# Fitting a minibinder to a greasy patch on a bacterial glycosyltransferase

Leucines, prolines and a tryptophan make an inviting surface for a binder, but at this site on a bacterial glycosyltransferase family 9 protein, charged and polar groups lie right beside them. The chemical problem is to cover the greasy side chains without leaving their polar neighbors cut off from both water and a partner.

Target sequence: MPSWNSARKLLCIRLDTTGDVVMTTPAIRALKTSYPDRQISLMTSTARAVIAPLIAEVDDLMIYDAPWLKATALRTSSAPDLVMIERLRQAEFDAAVIFTVYSQNPLPAALCCYLAEIPLRLAHT

Starting 65-residue minibinder: SSVDIIDQVLALLVELAEGYDDPEEFLEEVKEILEELKKDDGNLDFTESEVFFFYRIYKKFVKKR

Backbone model:
């Protein structure tokens, strides 16, 4: 049974475009420092993906423009969302950390993690 | 403990989504539940777009299974 102390493949989610994804760096660094072999994937928006490579502790990048956020262009199909969930399922993450700003609700991202069969979820504000 | 609250609310919303065939009825029920949860937590709030996303994705995912 996975636990936070033994979670090796970790998904970090920062989808909003109102904050700076670099502000997530201290938390990601702490997660890597606590378990150096931990594989950390960052899921972030297209707009923020350009600065994600500056975070040395991130081992993999996944781009997702969440339709529930105001900055995301309106979509008429949920197919991209289902494709993203399937990619997360195939990746077999042990845990997910959902980073939100104060005014944002982590539950839509938590649902995606639930459907992706990620057994541990944490909302960080 | 905050992990427990998110997981409990998630499980409740999933159960509710299974019970409704109309996304607007789901929205109304979710609003009532979140108002009660705000009395205890104060920071859990859904916009309508978040609720509709939740319902739509869950129903489509279950239908594919």
């Amino acid at each position: 049974m996975p636990s936070w102390n033994s979670a090796r493949k970790l998904l970090c989610i920062r989808l909003d475009t109102t904050g700076d994804v670099v502000m997530t760096t201290p938390a990601i660094r702490a997660l890597k420092t606590s378990y150096p072999d931990r594989q950390i994937s960052l899921m972030t928006s297209t707009a923020r993906a350009v600065i994600a490579p500056l975070i040395a502790e991130v081992d993999d990048l996944m781009i997702y423009d969440a339709p529930w956020l105001k900055a995301t262009a309106l979509r008429t199909s949920s197919a991209p969302d289902l494709v993203m969930i399937e990619r997360l399922r195939q990746a077999e993450f042990d845990a997910a950390v959902i980073f939100t700003v104060y005014s944002q609700n982590p539950l839509p991202a938590a649902l995606c993690c639930y459907l992706a069969e990620i057994p541990l979820r944490l909302a960080h504000t | 403990s905050s992990v427990d609250i998110i997981d409990q609310v998630l499980a409740l919303l999933v159960e509710l989504a299974e019970g409704y065939d109309d996304p607007e009825e789901f929205l109304e029920e979710v609003k009532e539940i979140l108002e009660e949860l705000k009395k205890d937590d104060g920071n859990l709030d859904f916009t309508e777009s978040e609720v509709f996303f939740f319902y739509r994705i869950y129903k489509k995912f279950v239908k594919k299974r």

All structures and binding effects here came from computation, not experiment. The binder began with its first helix, third helix and a loop against the target. In each round, a script made replacements in the running best, and the variant was compared with that design. Below, residues numbered up to 65 are the binder's, and higher numbers are the target's.

## Round 1: I6F and V14I

The calculation favored I6F and V14I, both in the first helix, and the pair was kept. I6 had rested only on the target's P106, whereas the phenylalanine also reached L107, A110, R121 and A123. I14 added L111 to the valine's contact with Y114. Both larger side chains covered more nonpolar surface, a plausible source of their shared gain.

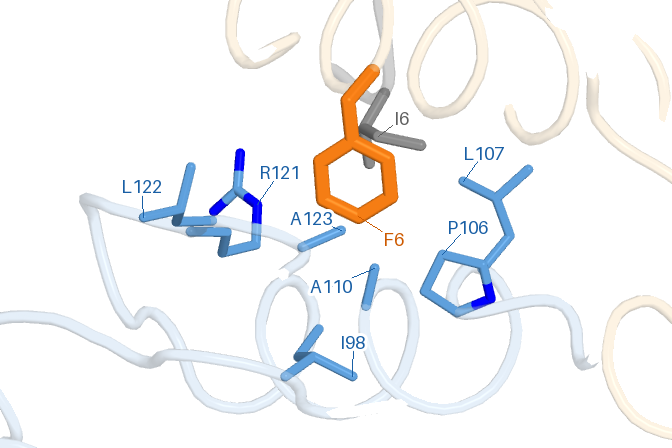
I6F near target P106, L107, A110, R121 and A123, with the old side chain gray, the new one orange and target residues blue. Here and below, any dashes link polar atoms that lie close in one sampled model; only those that persist from model to model count as bonds in the text.

## Round 2: D7E, S49Q and F54M

D7E, S49Q and F54M were favored together and entered the running best. E7 preserved the salt bridge to the target's R121. In the third helix, S49 had hydrogen-bonded to the backbone of W68; glutamine bonded to the backbone of P67 instead and lay against W68. Flexible M54 retained L107 and L111 and added P108. Any of these might have helped.

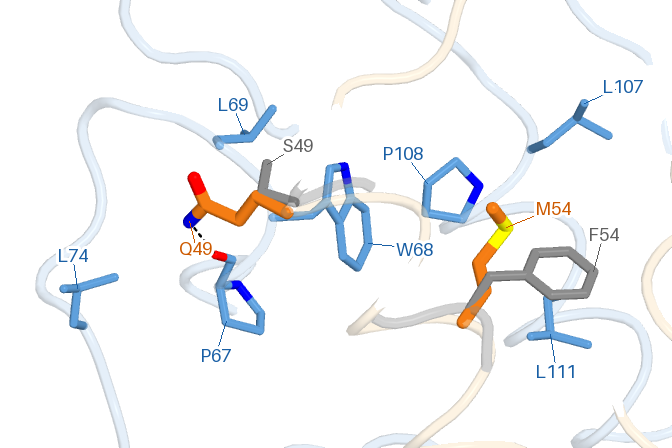
F54M and S49Q with target P67, W68, L107, P108 and L111.

## Round 3: E50Q and I57L

E50Q with I57L left the calculation about even, so neither was adopted. Q50 still touched the target's P108 but lost W68 and a hydrogen bond to N105. L57 held L82 and I85 while trading D81 and L111 for L115. These third-helix contacts could evidently shift at little net predicted cost.

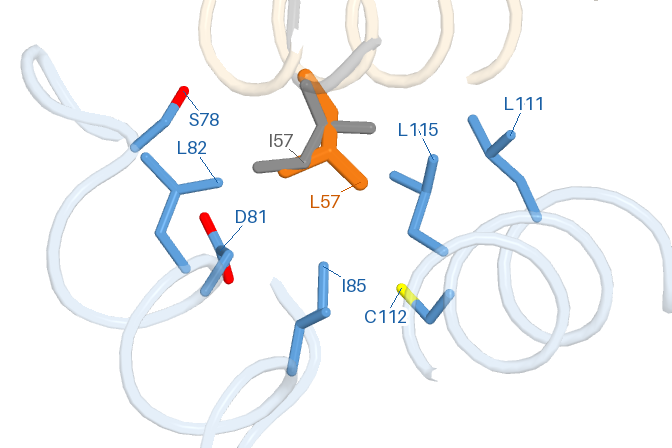
I57L among target D81, L82, I85, L111 and L115.

## Round 4: F46L

F46L, in the loop, was favored by the calculation and carried forward. Leucine met the same target residues as phenylalanine, N105 and L107, while the binder's E50 lost its hold on N105 and F6 left R121. The smaller side chain may have fitted more comfortably, but the contacts did not explain the gain.

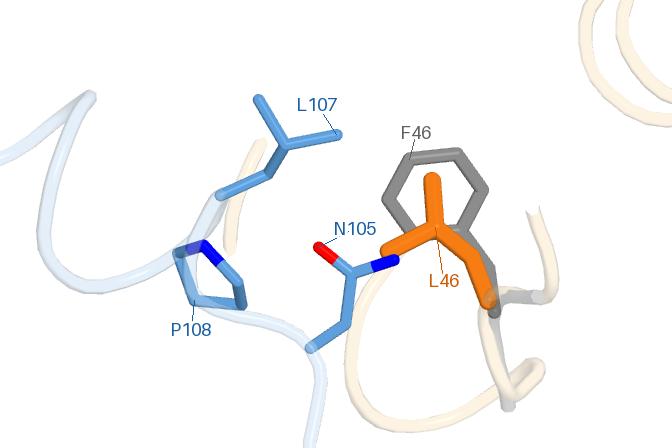
F46L beside target N105, L107 and P108.

## Round 5: K64E

The calculation was indifferent to K64E, and lysine stayed. Either residue only grazed the target's L82 from the end of the third helix, which probably explains why reversing the charge mattered so little. The binder's R56 also lost a hydrogen bond to S78 without evident cost.

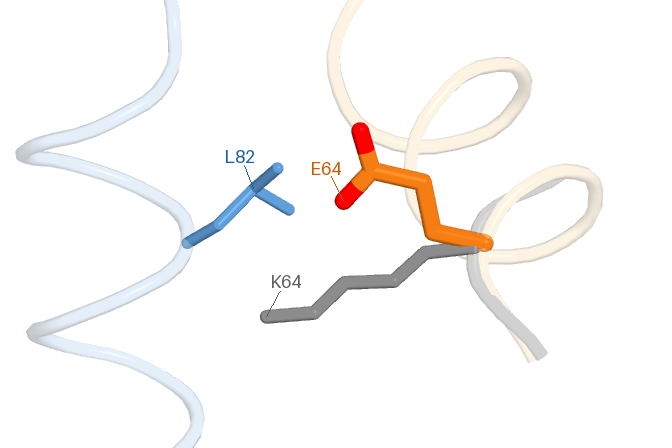
K64E near target L82.

## Round 6: V3N and K60A

V3N and K60A made a favored pair, and both were retained. In the first helix, V3 had no consistent target contact, while asparagine brushed R121, L122 and A123, bringing an amide near the target's backbone. A60, like the lysine, skimmed S78 and L82. The binder's R56 gained a salt bridge to D81, possibly helped by the removal of a nearby positive charge.

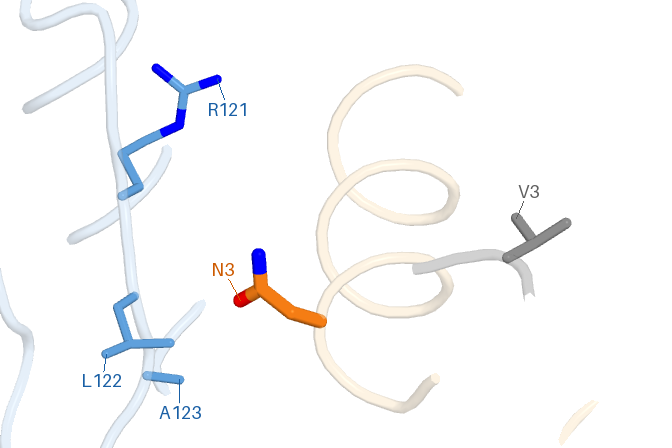
V3N near target R121, L122 and A123, with the old binder laid onto the new pose.

## Round 7: L46M and F61Q

L46M plus F61Q was neither favored nor disfavored, and the running best stood. M46 added the target's P108 to the loop's contacts. In the third helix, Q61 kept L82 and L115 but let go of I85, and the binder's K64 paired with E86. Gains and losses may have canceled, or each may have been small.

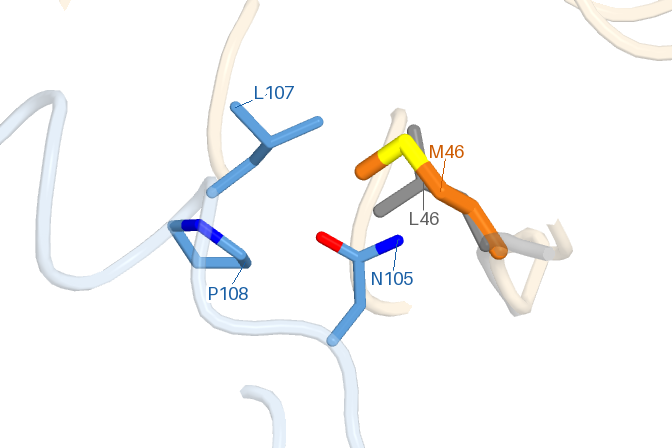
L46M beside target N105, L107 and P108.

## Round 8: F6M, N43V and F61H

The calculation favored F6M, N43V and F61H, which became part of the running best. M6 covered the same target residues as the ring had: P106, L107, A110 and A123. V43 gave up a faint loop contact with N105, and H61 retained only L115.

The new contacts appeared elsewhere. The binder's N3 hydrogen-bonded to the backbone of A123, while L44 settled against S103 and made a backbone hydrogen bond to N105. Better seating of the helix and loop may have been the benefit, though no single replacement could be credited.

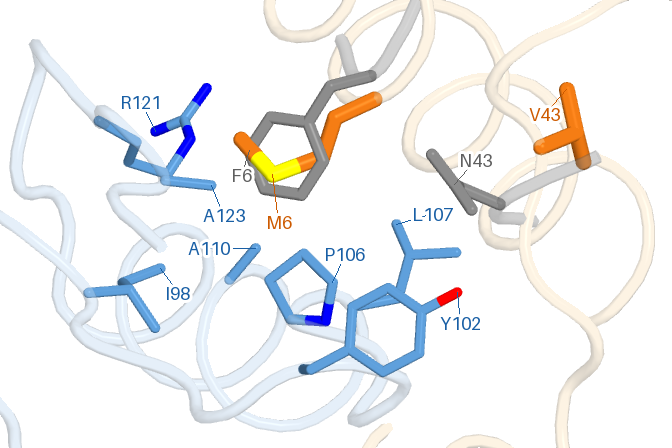
F6M and N43V with target residues including P106, L107, A110 and A123.

## Round 9: E7Y and R56S

E7Y with R56S was disfavored by the calculation and dropped. Tyrosine lay against the target's R121 and hydrogen-bonded to its backbone, but could not supply the salt bridge, and the binder's N3 lost its own bond to that backbone. Since R56 had only skirted R75, T76 and S78, the disruption around R121 seemed the likelier cause.

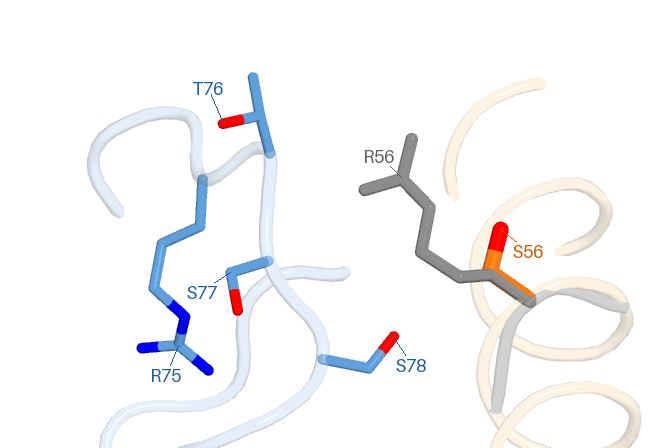
R56S near target R75, T76 and S78.

## Round 10: M6R, I14A and H61E

The calculation strongly disfavored M6R, I14A and H61E, and all were discarded. R6 brought charge to a largely nonpolar patch and lost the target's A110 and A123. Alanine was too short to replace I14 against L111 and Y114. E61 gained L82 and a salt bridge to R89, which apparently could not offset the thinner packing along the first helix.

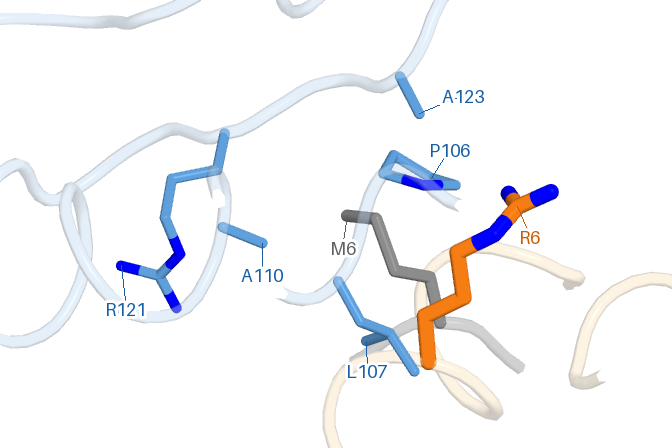
M6R among target P106, L107, A110, R121 and A123.

## Round 11: Y20S, Q49G and M54W

Y20S, Q49G and M54W were heavily disfavored as a set and went no further. Position 20, in a loop, had no stable target contact either way. Glycine, a poor helix former, erased Q49's contacts with the target's P67 and W68. W54 kept L111 but lost L107 and P108, suggesting that its rigid bulk fitted poorly where methionine had.

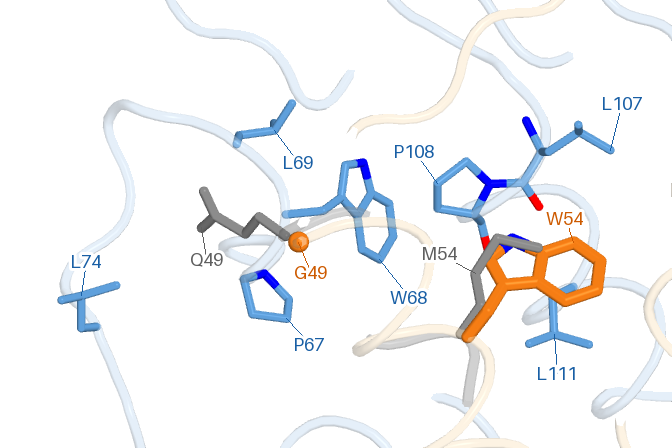
M54W and Q49G with target P67, W68, L107, P108 and L111.

## Round 12: K64A

K64A made no real difference to the calculation and was not taken up. Alanine shed the lysine's glancing contacts with the target's L82 and E86. Together with round 5, this suggested that side chain 64 contributed little.

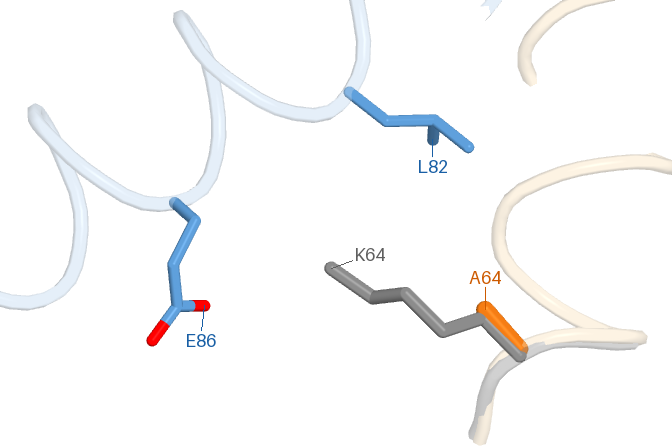
K64A near target L82 and E86.

## Round 13: I14Q, E50P and I57V

I14Q, E50P and I57V were sharply disfavored and set aside. The variant could not be placed reliably on the target, so its contacts were unknown. I14 had covered the target's L111 and Y114, E50 had met W68 and P108, and I57 had stretched from D81 to L115. Proline may have distorted the third helix, while the other replacements removed nonpolar surface.

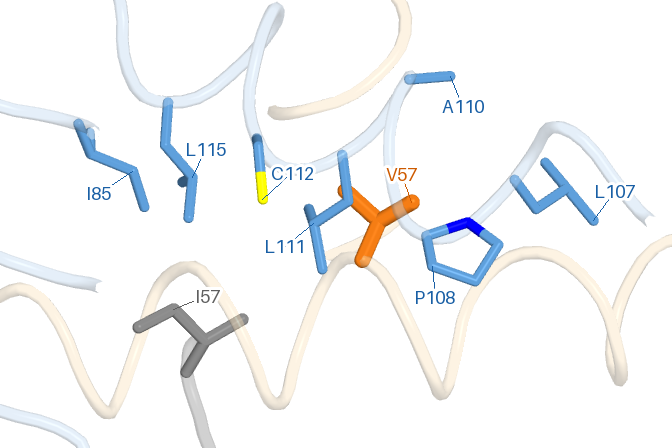
I57V near target I85, L111 and L115, with the variant laid onto the earlier design's pose.

## Round 14: E7L, Q49Y and M54L

E7L, Q49Y and M54L were disfavored by a wide margin, leaving the running best intact. Leucine at position 7 forfeited the salt bridge to the target's R121. Y49 left P67 and W68 for A71 and L74, and L54 lost L107. The binder's I57 also slipped off L82 and I85. The added hydrophobicity seemed a poor exchange for these specific contacts.

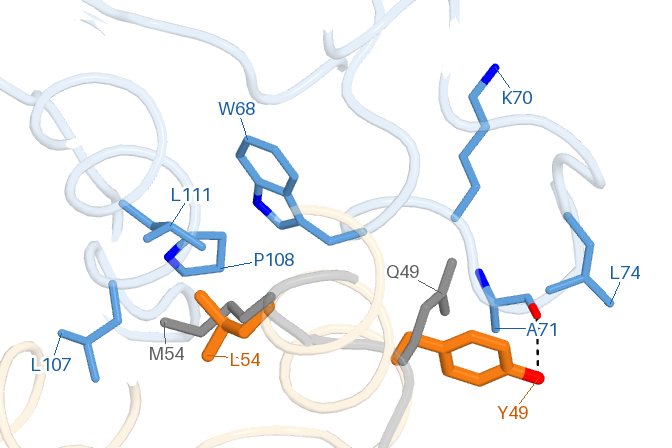
Q49Y and M54L with target W68, A71, L74, L107, P108 and L111.

## Round 15: L10Y and I57V

The calculation came down hard against L10Y with I57V, and neither was kept. L10 had nestled against the target's L107, A110 and L111. Tyrosine hydrogen-bonded to the backbone of L111 and reached Y114, but abandoned L107 and A110, while the binder's N3 and V9 also lost contacts. V57 retained only D81. Both helices thus lost packing, and either replacement could have been responsible.

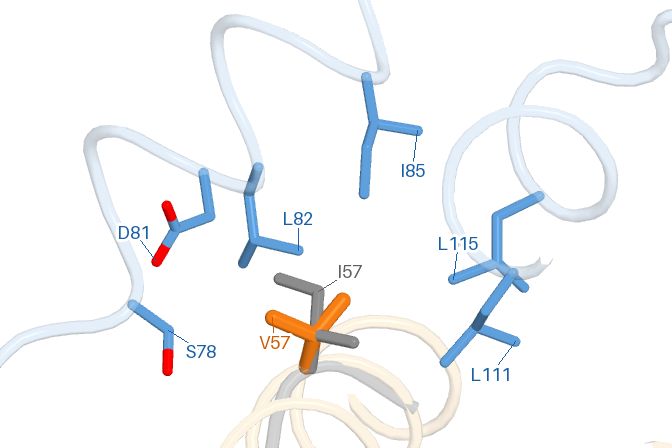
I57V among target D81, L82, I85, L111 and L115.

## Round 16: D45G

D45G was a draw in the calculation, so aspartate remained. This loop residue hydrogen-bonded to the target's N105 through its backbone, which glycine also did without a side chain.

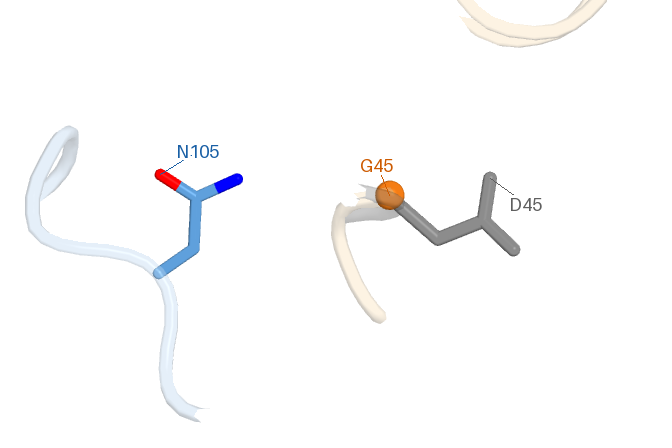
D45G beside target N105.

## Round 17: R56K and I57T

R56K and I57T came out roughly level with the running best and were not adopted. K56 merely grazed the target's S78, and T57 turned isoleucine's packing into light touches around D81, L82, I85 and L115. The contacts did not explain this tolerance. Because threonine is about valine's size, it cautioned against blaming the earlier losses on a smaller residue 57.

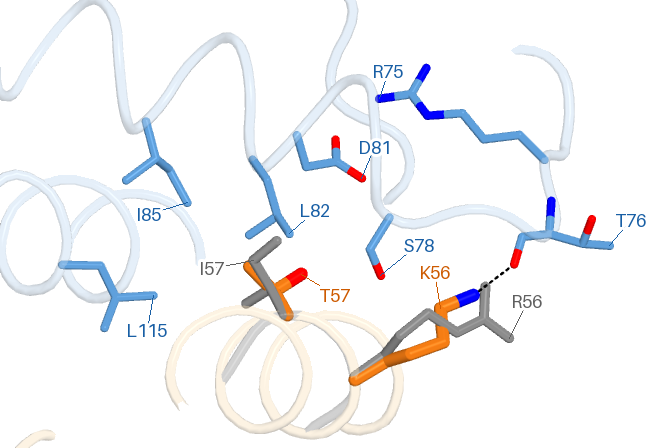
I57T and R56K with target S78, D81, L82, I85 and L115.

## The resulting design

The overall best was the design from round 8, which the calculation strongly favored over the start and modelled with a confident interface. It carried V3N, I6M, D7E, V14I, N43V, F46L, S49Q, F54M, K60A and F61H.

Final sequence: SSNDIMEQVLALLIELAEGYDDPEEFLEEVKEILEELKKDDGVLDLTEQEVFFMYRIYKAHVKKR

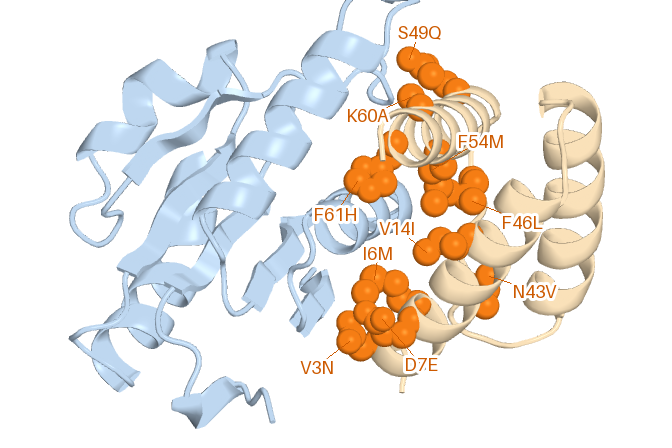
The whole final complex, with the target pale blue, the binder pale orange and side chains that differ from the start as orange spheres.

## What this target wants

The predictions favored well-fitted nonpolar side chains over the target's P106 to L115 stretch: methionine or phenylalanine at binder position 6, leucine at 10 and 46, isoleucine at 14 and methionine at 54. The binder's F53, never varied, packed against P67, W68, P108 and C112. Around this core, the favored design had an acid at 7 for R121, amides at 3 and 49 for the target's backbone, and loop backbone bonds from 44 and 45 to N105. Positions 45 and 64 tolerated replacement, as did 57 and 61 in some combinations.

The predictions argued against charge at 6, losing the acid at 7, large aromatics at 10 or 54, small or polar residues at 14, glycine or tyrosine at 49, and proline at 50. Each of those warnings came from a combination of replacements, so their individual costs remained uncertain.